Side-chain substitutions in an antibody Fv designed against a Breoghania phosphatase

The target was a protein-tyrosine-phosphatase from Breoghania.

Target sequence: MCNVLFVCPDNAVLGPMAEACLNRAACGEMRAFSAAVHPAGRLHPRVERLLRGRGHATDALQPKSWEIFALPHAPAPDLLIGLGLRLPFVEPEWNGHPQRRHWHLTALDGDPAAGDIPALYQAIKTAVSDFLLDENGPPMRRAG

Starting Fv, with the heavy chain (HC) and light chain (LC) each numbered sequentially: VH: EVQLQQSGAELVRPGALVKLSCKASGFTFSKNYIHWVKQRPEQGLELIGWISPSRGYIIYDPKFQDKASITADTSSNTAYLQLSSLTSEDTAVYYCAREEEDYLDYWGQGTTLTVSS VL: DIKMTQSPSSMSASLGESVTITCKASRDIDDELSWYQQKPWKSPKTLIYYADKLADGVPSRFSGSGSGQDYSLTISSLESDDTATYYCLQYYSDAGTFGSGTKLELK

Predicted structure:
């Protein structure tokens, strides 16, 4: 089980969409989560509605701080993916040694909440698909 | 059986305030979106806005942002539409409709509102 | 704000004919469009969602097509019960927008 943590500006738009897309497309080898350095107060309503309409599970989606994933009982990230931002120099003290990647979203132009949310979803869905098909692959844990 | 039961017809004076109701049964109210739709006599449909009862999220069409207030009470499975500063332009039939998976699959019977002096 | 241009505003056709009603959006709406039928004094009824998917219990003589900005509802083998006003709805934006409607009458 590889734990993927998407880190995004506010966890109201980009991260939730990426988390939902990856969790639906993964074949049990990965678990996606999303978080922000400065989380918003709520999920963007259009994002929840869009994800439900496209058949994604949404009940667990909510903005949250990435520091939660450094707590002793939290899933430890194996991969951090910066989504719509570069990862900050100062990170929580993770319980493991995650690898780091960044995803560039060409549909993103400024504030995600003010943008074209369906277009951002499509860009994220494509990025997730490309990630899963990459010959370099996501990091893998050894099966016990 | 899915049902949306709307409150009865209203006859009110200009400048008044009215609150219309839409009681849901036969489905999990808190996990569905409820839309409100306006239809003036012999005219088309206008979407007013929608609510997610479980999260309390509300979206209005900008045209109705200062006219309408949408709420929901999950304990009674009832959505509400409040209209303020009523004028003759608010005379219409008002529908509530459930959204499941990107379309409005069940509609209430409509509530006729007449604004007359 | 997404404008929906629905045409024609009214039409007449004969039993057994096929008719097509169109909606054009002011921008690409990624197939997030539905079609509704409304008979006089009744609530609207859903026919088509996501541009081309038939709602439960709707006869297969109704079909939807289109993509991007341009969408159509086709009713084949018209029956007298098809006399109604038809509306499209885009739900791409935060709040949706209905087309202005097409009144269909049978000769």

The structures and binding effects described here were computed rather than measured, and the predictions may be mistaken.

The starting design served as the template, the best design so far, against which a variant was judged. The first substitution was HC S52K, in CDR-H2, where the serine only grazed target Glu48. When this variant was assessed, its predicted binding was weaker than the template's. It could not be placed on the target with confidence, so there were no new contacts to explain the result. The serine was retained.

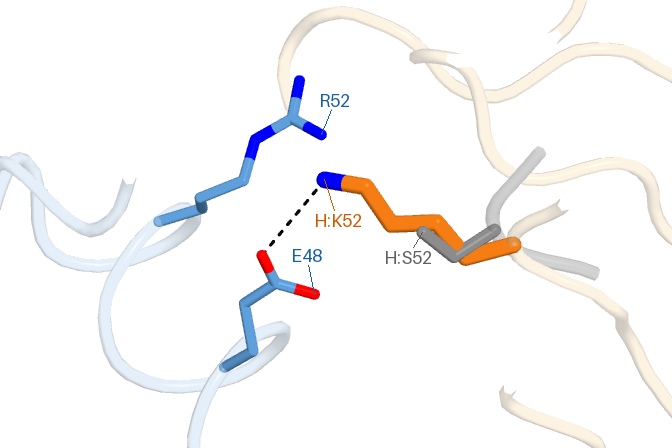
HC S52K near target Glu48 and Arg52, with the old side chain in gray, the new one in orange and the target's residues in blue. Dashes in these pictures mark polar contacts in a single prediction; only those that persist from model to model count as bonds in the text.

HC R55L changed another CDR-H2 residue. Arg55 lay against target Glu48, formed a salt bridge with it, and hydrogen-bonded to the backbone of target Thr58 and Leu61. The prediction came out worse than for the template, and no reliable model of the complex emerged. Leucine has neither a charge nor side-chain hydrogen-bond donors, so it presumably could not replace the arginine's polar contacts. Arg55 stayed.

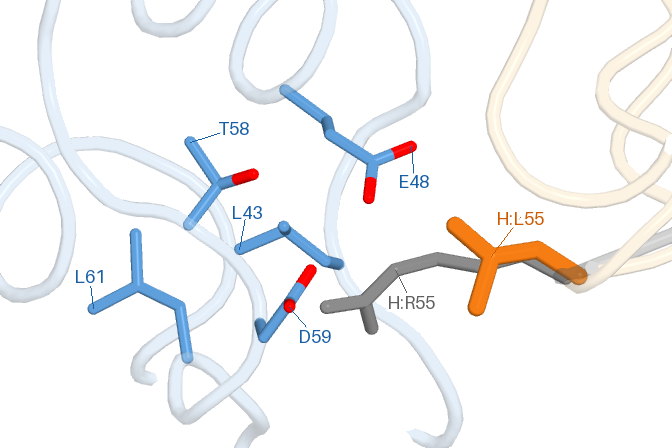
HC R55L, laid onto the earlier design's pose, with target Leu43, Glu48, Thr58, Asp59 and Leu61.

In CDR-H1, HC Y33R replaced a tyrosine that hydrogen-bonded to target Glu48 and rested against target Arg49 and Arg52. Predicted binding went down, and the variant's position on the target was uncertain. Arginine could in principle pair with Glu48, but it would also bring a positive charge close to the target's arginines. A neutral ring with a hydroxyl probably suited this mixture of charges better, and the template was unchanged.

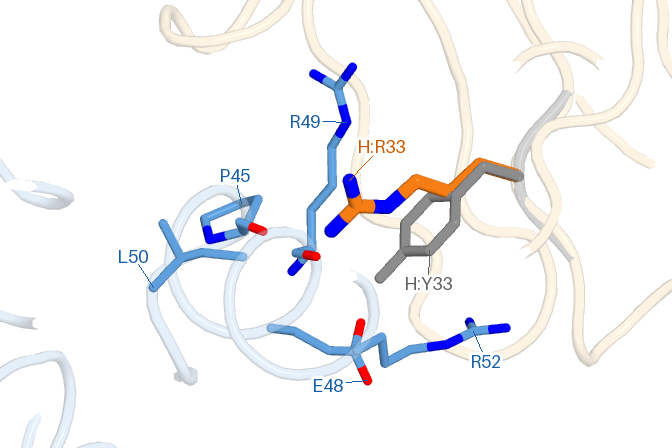
HC Y33R, laid onto the earlier design's pose, with target Pro45, Glu48, Arg49, Leu50 and Arg52.

LC Y91D altered CDR-L3, where Tyr91 made a backbone hydrogen bond to target Arg46. With this substitution, the Fv likely ranked above the template as a binder. Asp91 preserved the backbone bond and added a salt bridge to target Arg49. Elsewhere, HC Glu99 stopped packing against Arg49, HC Asp102 eased away from target Gly53, and LC Glu32 lost its salt bridge to target Arg46. The new charge pair apparently outweighed these losses, a reasonable result on a helix so rich in arginine. This variant became the template.

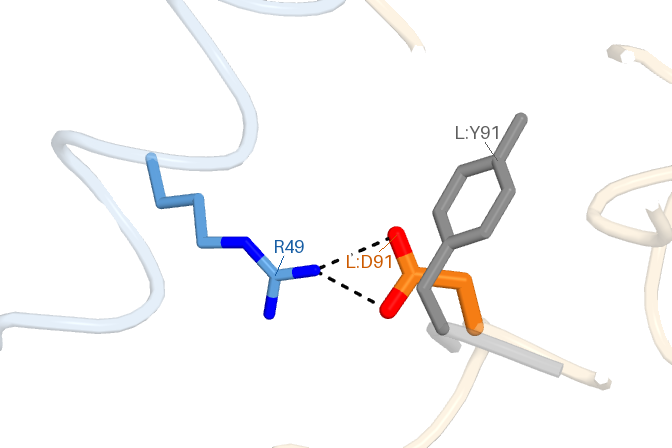
LC Y91D beside target Arg49.

HC R55K kept the positive charge at the position where arginine engaged target Glu48 and the backbone of target Thr58 and Leu61. The variant's computed affinity was far lower than the template's, and it yielded no trustworthy pose. Together with the leucine result, this suggested that the site needed more than charge or bulk. The flat guanidinium group of arginine can donate hydrogen bonds to several separated acceptors, an arrangement that lysine's amino group does not readily copy. The substitution was dropped.

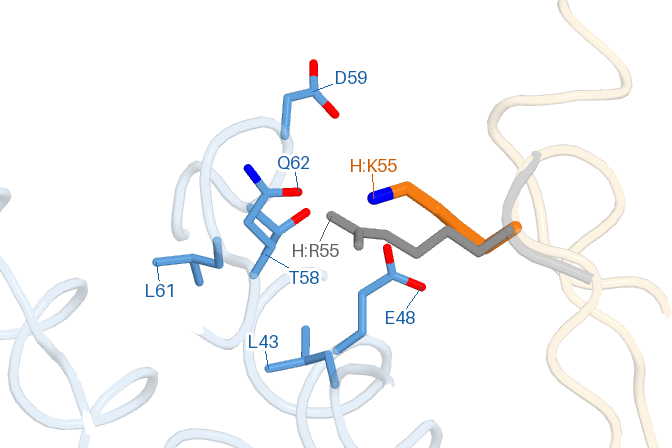
HC R55K with target Leu43, Glu48, Thr58, Asp59, Leu61 and Gln62.

HC S52D put an acid in place of the CDR-H2 serine that brushed target Glu48. The modelled binding of this variant was much weaker than that of the template, and its placement was unresolved. Repulsion between the aspartate and Glu48 was a plausible cause, although charge alone could not account for this position, since lysine had also fared poorly in the starting design. The template stood.

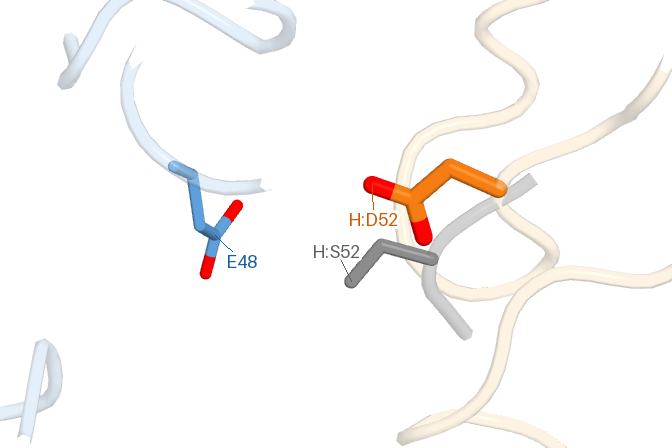
HC S52D beside target Glu48.

HC S52K was then made on the template that carried LC Y91D, with Ser52 still in only marginal contact with target Glu48. The predicted verdict was better than the template. Lys52 packed against Glu48 and formed a salt bridge with it, despite lying near the like charge of target Arg52. HC Glu101 also gained a backbone-to-backbone hydrogen bond with target Gly53, and LC Tyr50 settled against that glycine.

The salt bridge probably helped, but the same substitution had lowered predicted binding before. The two backgrounds differed only at LC position 91, so Asp91 may have steadied a pose in which the lysine could be used, though the contacts did not establish this. A substitution's outcome can depend on the sequence around it. Lys52 was carried forward.

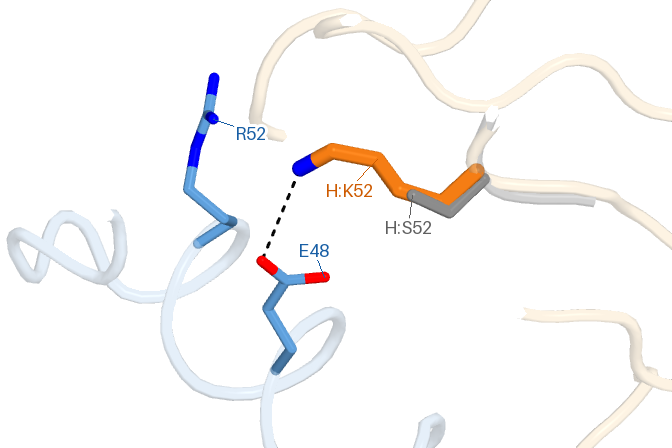
HC S52K with target Glu48 and Arg52.

The next variant combined HC K31E/LC E32Y. In the template, HC Lys31 of CDR-H1 made only slight contact with target Arg52, while LC Glu32 of CDR-L1 formed a salt bridge with target Arg54. Binding was predicted to go up. Glu31 remained at the fringe of Arg52, whereas Tyr32 hydrogen-bonded to Arg54 and packed against both it and target Pro118. HC Arg55 lost its hydrogen bond to the backbone of target Leu61, and HC Glu100 lost a backbone hydrogen bond to Arg52.

The tyrosine may have contributed by covering more surface while still offering Arg54 a polar partner, and the glutamate by removing a positive charge near Arg52. Because they arrived together, neither could be given the credit. Both entered the template.

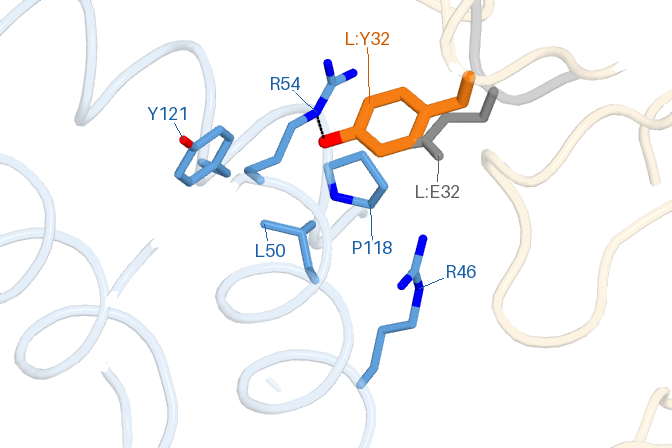
LC E32Y with target Arg46, Leu50, Arg54, Pro118 and Tyr121.

HC W50Y exchanged one aromatic residue for another in CDR-H2. Trp50 lay across target Pro45, Arg46 and Arg49. With tyrosine there, the Fv was expected to rank far below the template as a binder. Tyr50 packed against Arg49 only, and LC Asp94 lost its salt bridge to Arg46. The smaller ring seemed unable to span the helix surface that the indole had covered, and the tryptophan was kept.

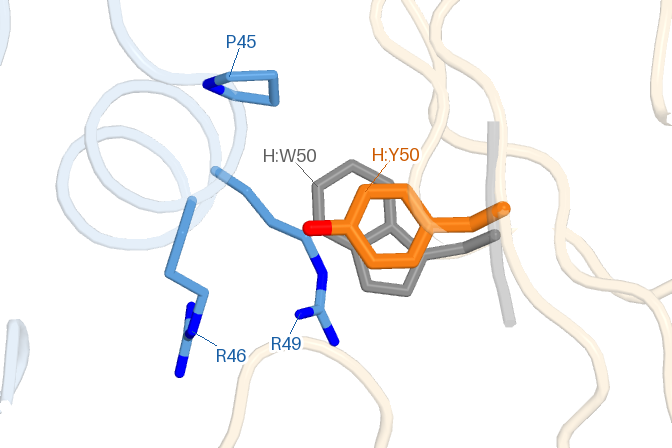
HC W50Y with target Pro45, Arg46 and Arg49.

HC H35Q changed a CDR-H1 histidine that scarcely reached target Arg49. Predicted affinity was much lower than the template's, and no dependable complex was obtained. So slight a contact did not explain so large an effect. This position commonly lies near the junction of the two variable domains, and the histidine may have been supporting the binding loops. It was left in place.

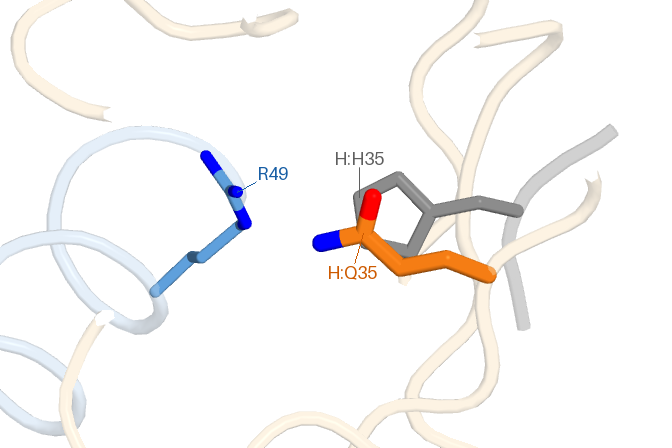
HC H35Q beside target Arg49.

HC H35E offered a negative charge at the same position, where histidine made its glancing contact with target Arg49. This variant's binding was computed to be far weaker than the template's, again without a credible pose. A nearby arginine was evidently not enough to make an acid useful. Since both the neutral amide and the acid fared badly, the likelier explanation was the loss of the histidine ring itself. His35 remained.

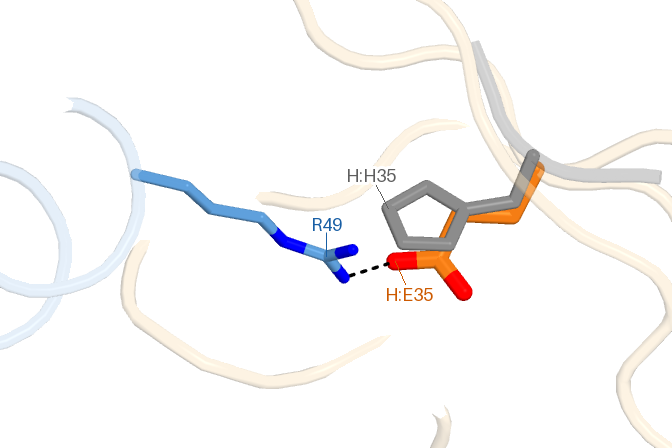
HC H35E beside target Arg49.

HC E101R reversed a charge in CDR-H3, where Glu101 by now only skimmed target Arg52 and Gly53. The prediction was better than for the template. Arg101 packed against Arg52 and made a backbone-to-backbone hydrogen bond with Gly53, and neighboring HC Glu100 recovered its backbone hydrogen bond to Arg52. Simple charge matching would have argued against this substitution. However, arginine side chains can lie against one another, and the gain may have come from that packing and a better-seated loop backbone. This variant became the template.

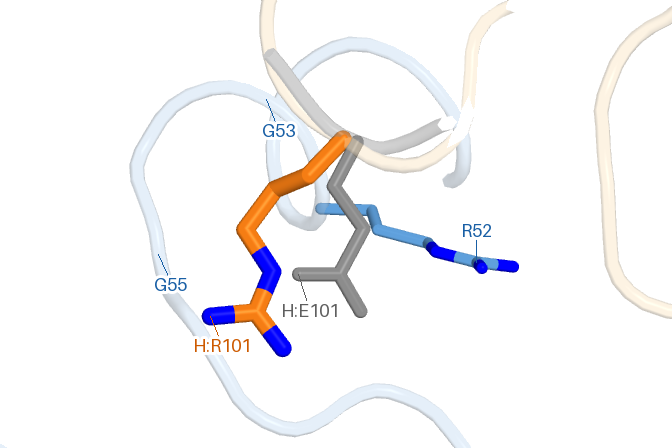
HC E101R with target Arg52, Gly53 and Gly55.

LC Y32V shortened the CDR-L1 residue that hydrogen-bonded to target Arg54 and packed against Arg54 and Pro118. Predicted binding fell sharply. Valine hardly reached Arg54 and lost Pro118 altogether. HC Asp102 gained packing against target Gly53 and a salt bridge to Arg54, but the contacts of HC Glu100 and Arg101 with target Arg52 and Gly53 were lost. Tyrosine's reach and hydroxyl therefore appeared to matter, perhaps also for the seating of CDR-H3. The comparison favored tyrosine over valine without separating the effects of the earlier paired substitutions, and Tyr32 stayed.

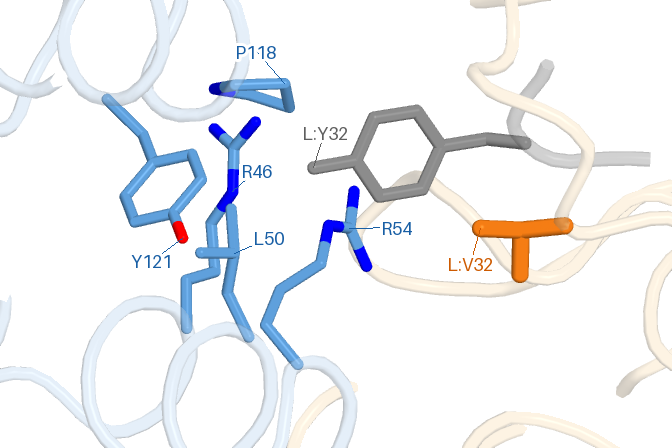
LC Y32V with target Arg46, Leu50, Arg54, Pro118 and Tyr121.

HC D102T/LC R27K paired changes in CDR-H3 and CDR-L1. HC Asp102 lightly touched target Gly53, and LC Arg27 formed a salt bridge with target Asp116. With these substitutions, the Fv likely ranked below the template as a binder. Thr102 packed against Gly53 and Lys27 maintained the salt bridge, so neither site looked damaged. Yet HC Glu100 lost its backbone bond to target Arg52, and HC Arg101 lost its packing on Arg52 and its backbone bond to Gly53. A disturbed CDR-H3 was a possible cause, but the effect could not be assigned to either substitution. Neither was kept.

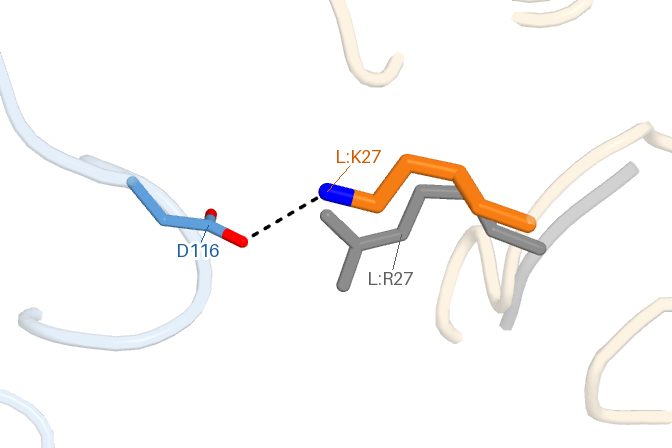
LC R27K beside target Asp116.

LC Y92R replaced a CDR-L3 tyrosine that hydrogen-bonded to target Asp116 and packed against Asp116 and Pro118. The variant's modelled affinity was lower than the template's. Arg92 formed a salt bridge with Asp116 and still lay against Pro118, but the packing on Asp116 disappeared, as did the salt bridge from LC Arg27. The new arginine seemed merely to have taken over an existing charge pair, at the cost of the tyrosine's contacts. Tyr92 was retained.

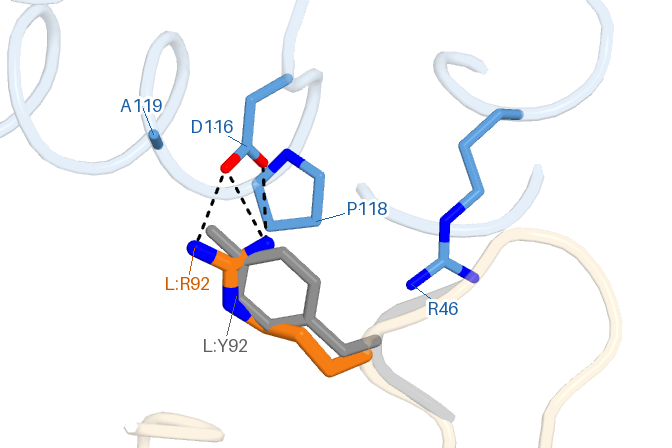
LC Y92R with target Arg46, Asp116, Pro118 and Ala119.

The best design overall carried HC K31E/S52K/E101R and LC E32Y/Y91D. It was predicted to bind far better than the starting Fv, and its modelled interface was of moderate confidence.

Final Fv: VH: EVQLQQSGAELVRPGALVKLSCKASGFTFSENYIHWVKQRPEQGLELIGWIKPSRGYIIYDPKFQDKASITADTSSNTAYLQLSSLTSEDTAVYYCAREERDYLDYWGQGTTLTVSS VL: DIKMTQSPSSMSASLGESVTITCKASRDIDDYLSWYQQKPWKSPKTLIYYADKLADGVPSRFSGSGSGQDYSLTISSLESDDTATYYCLQDYSDAGTFGSGTKLELK

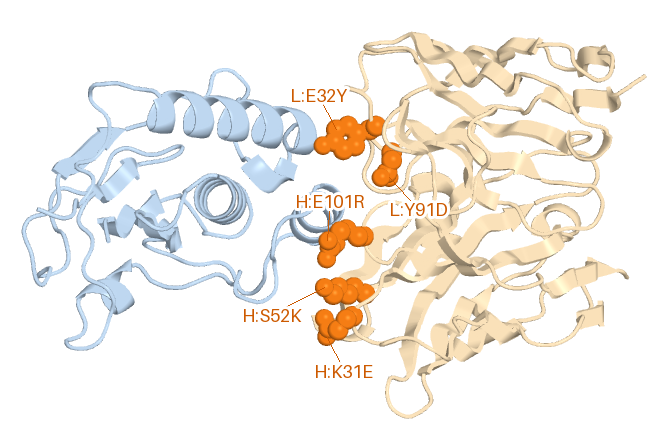
The whole final complex, with the target in pale blue, the binder in pale orange and the side chains that differ from the start as orange spheres.

The predictions favored a binder that matched the target's helix from Pro45 to Arg54 residue by residue. Target Arg46 and Arg49 were met by acids at LC Asp91, LC Asp94 and HC Glu99. Target Glu48 took positive partners, specifically arginine at HC position 55 and, once LC Asp91 was present, lysine at HC position 52. Large aromatic residues covered the surface, with HC Trp50 on target Pro45 and Arg49, HC Tyr33 on Arg49 and Arg52, and the untested HC Tyr57 around Pro45. LC Tyr32 and Tyr92 added rings and hydroxyls around target Arg54, Asp116 and Pro118, with LC Arg27 supplying the charge partner for Asp116. At target Arg52 and Gly53, the models favored HC Arg101 and close backbone contact from CDR-H3.

The predictions argued against shrinking HC Trp50 or LC Tyr32, exchanging HC Tyr33 or LC Tyr92 for arginine, placing an acid at HC position 52, and replacing HC Arg55 even with lysine. They also favored leaving HC His35 alone, however little of the target it touched.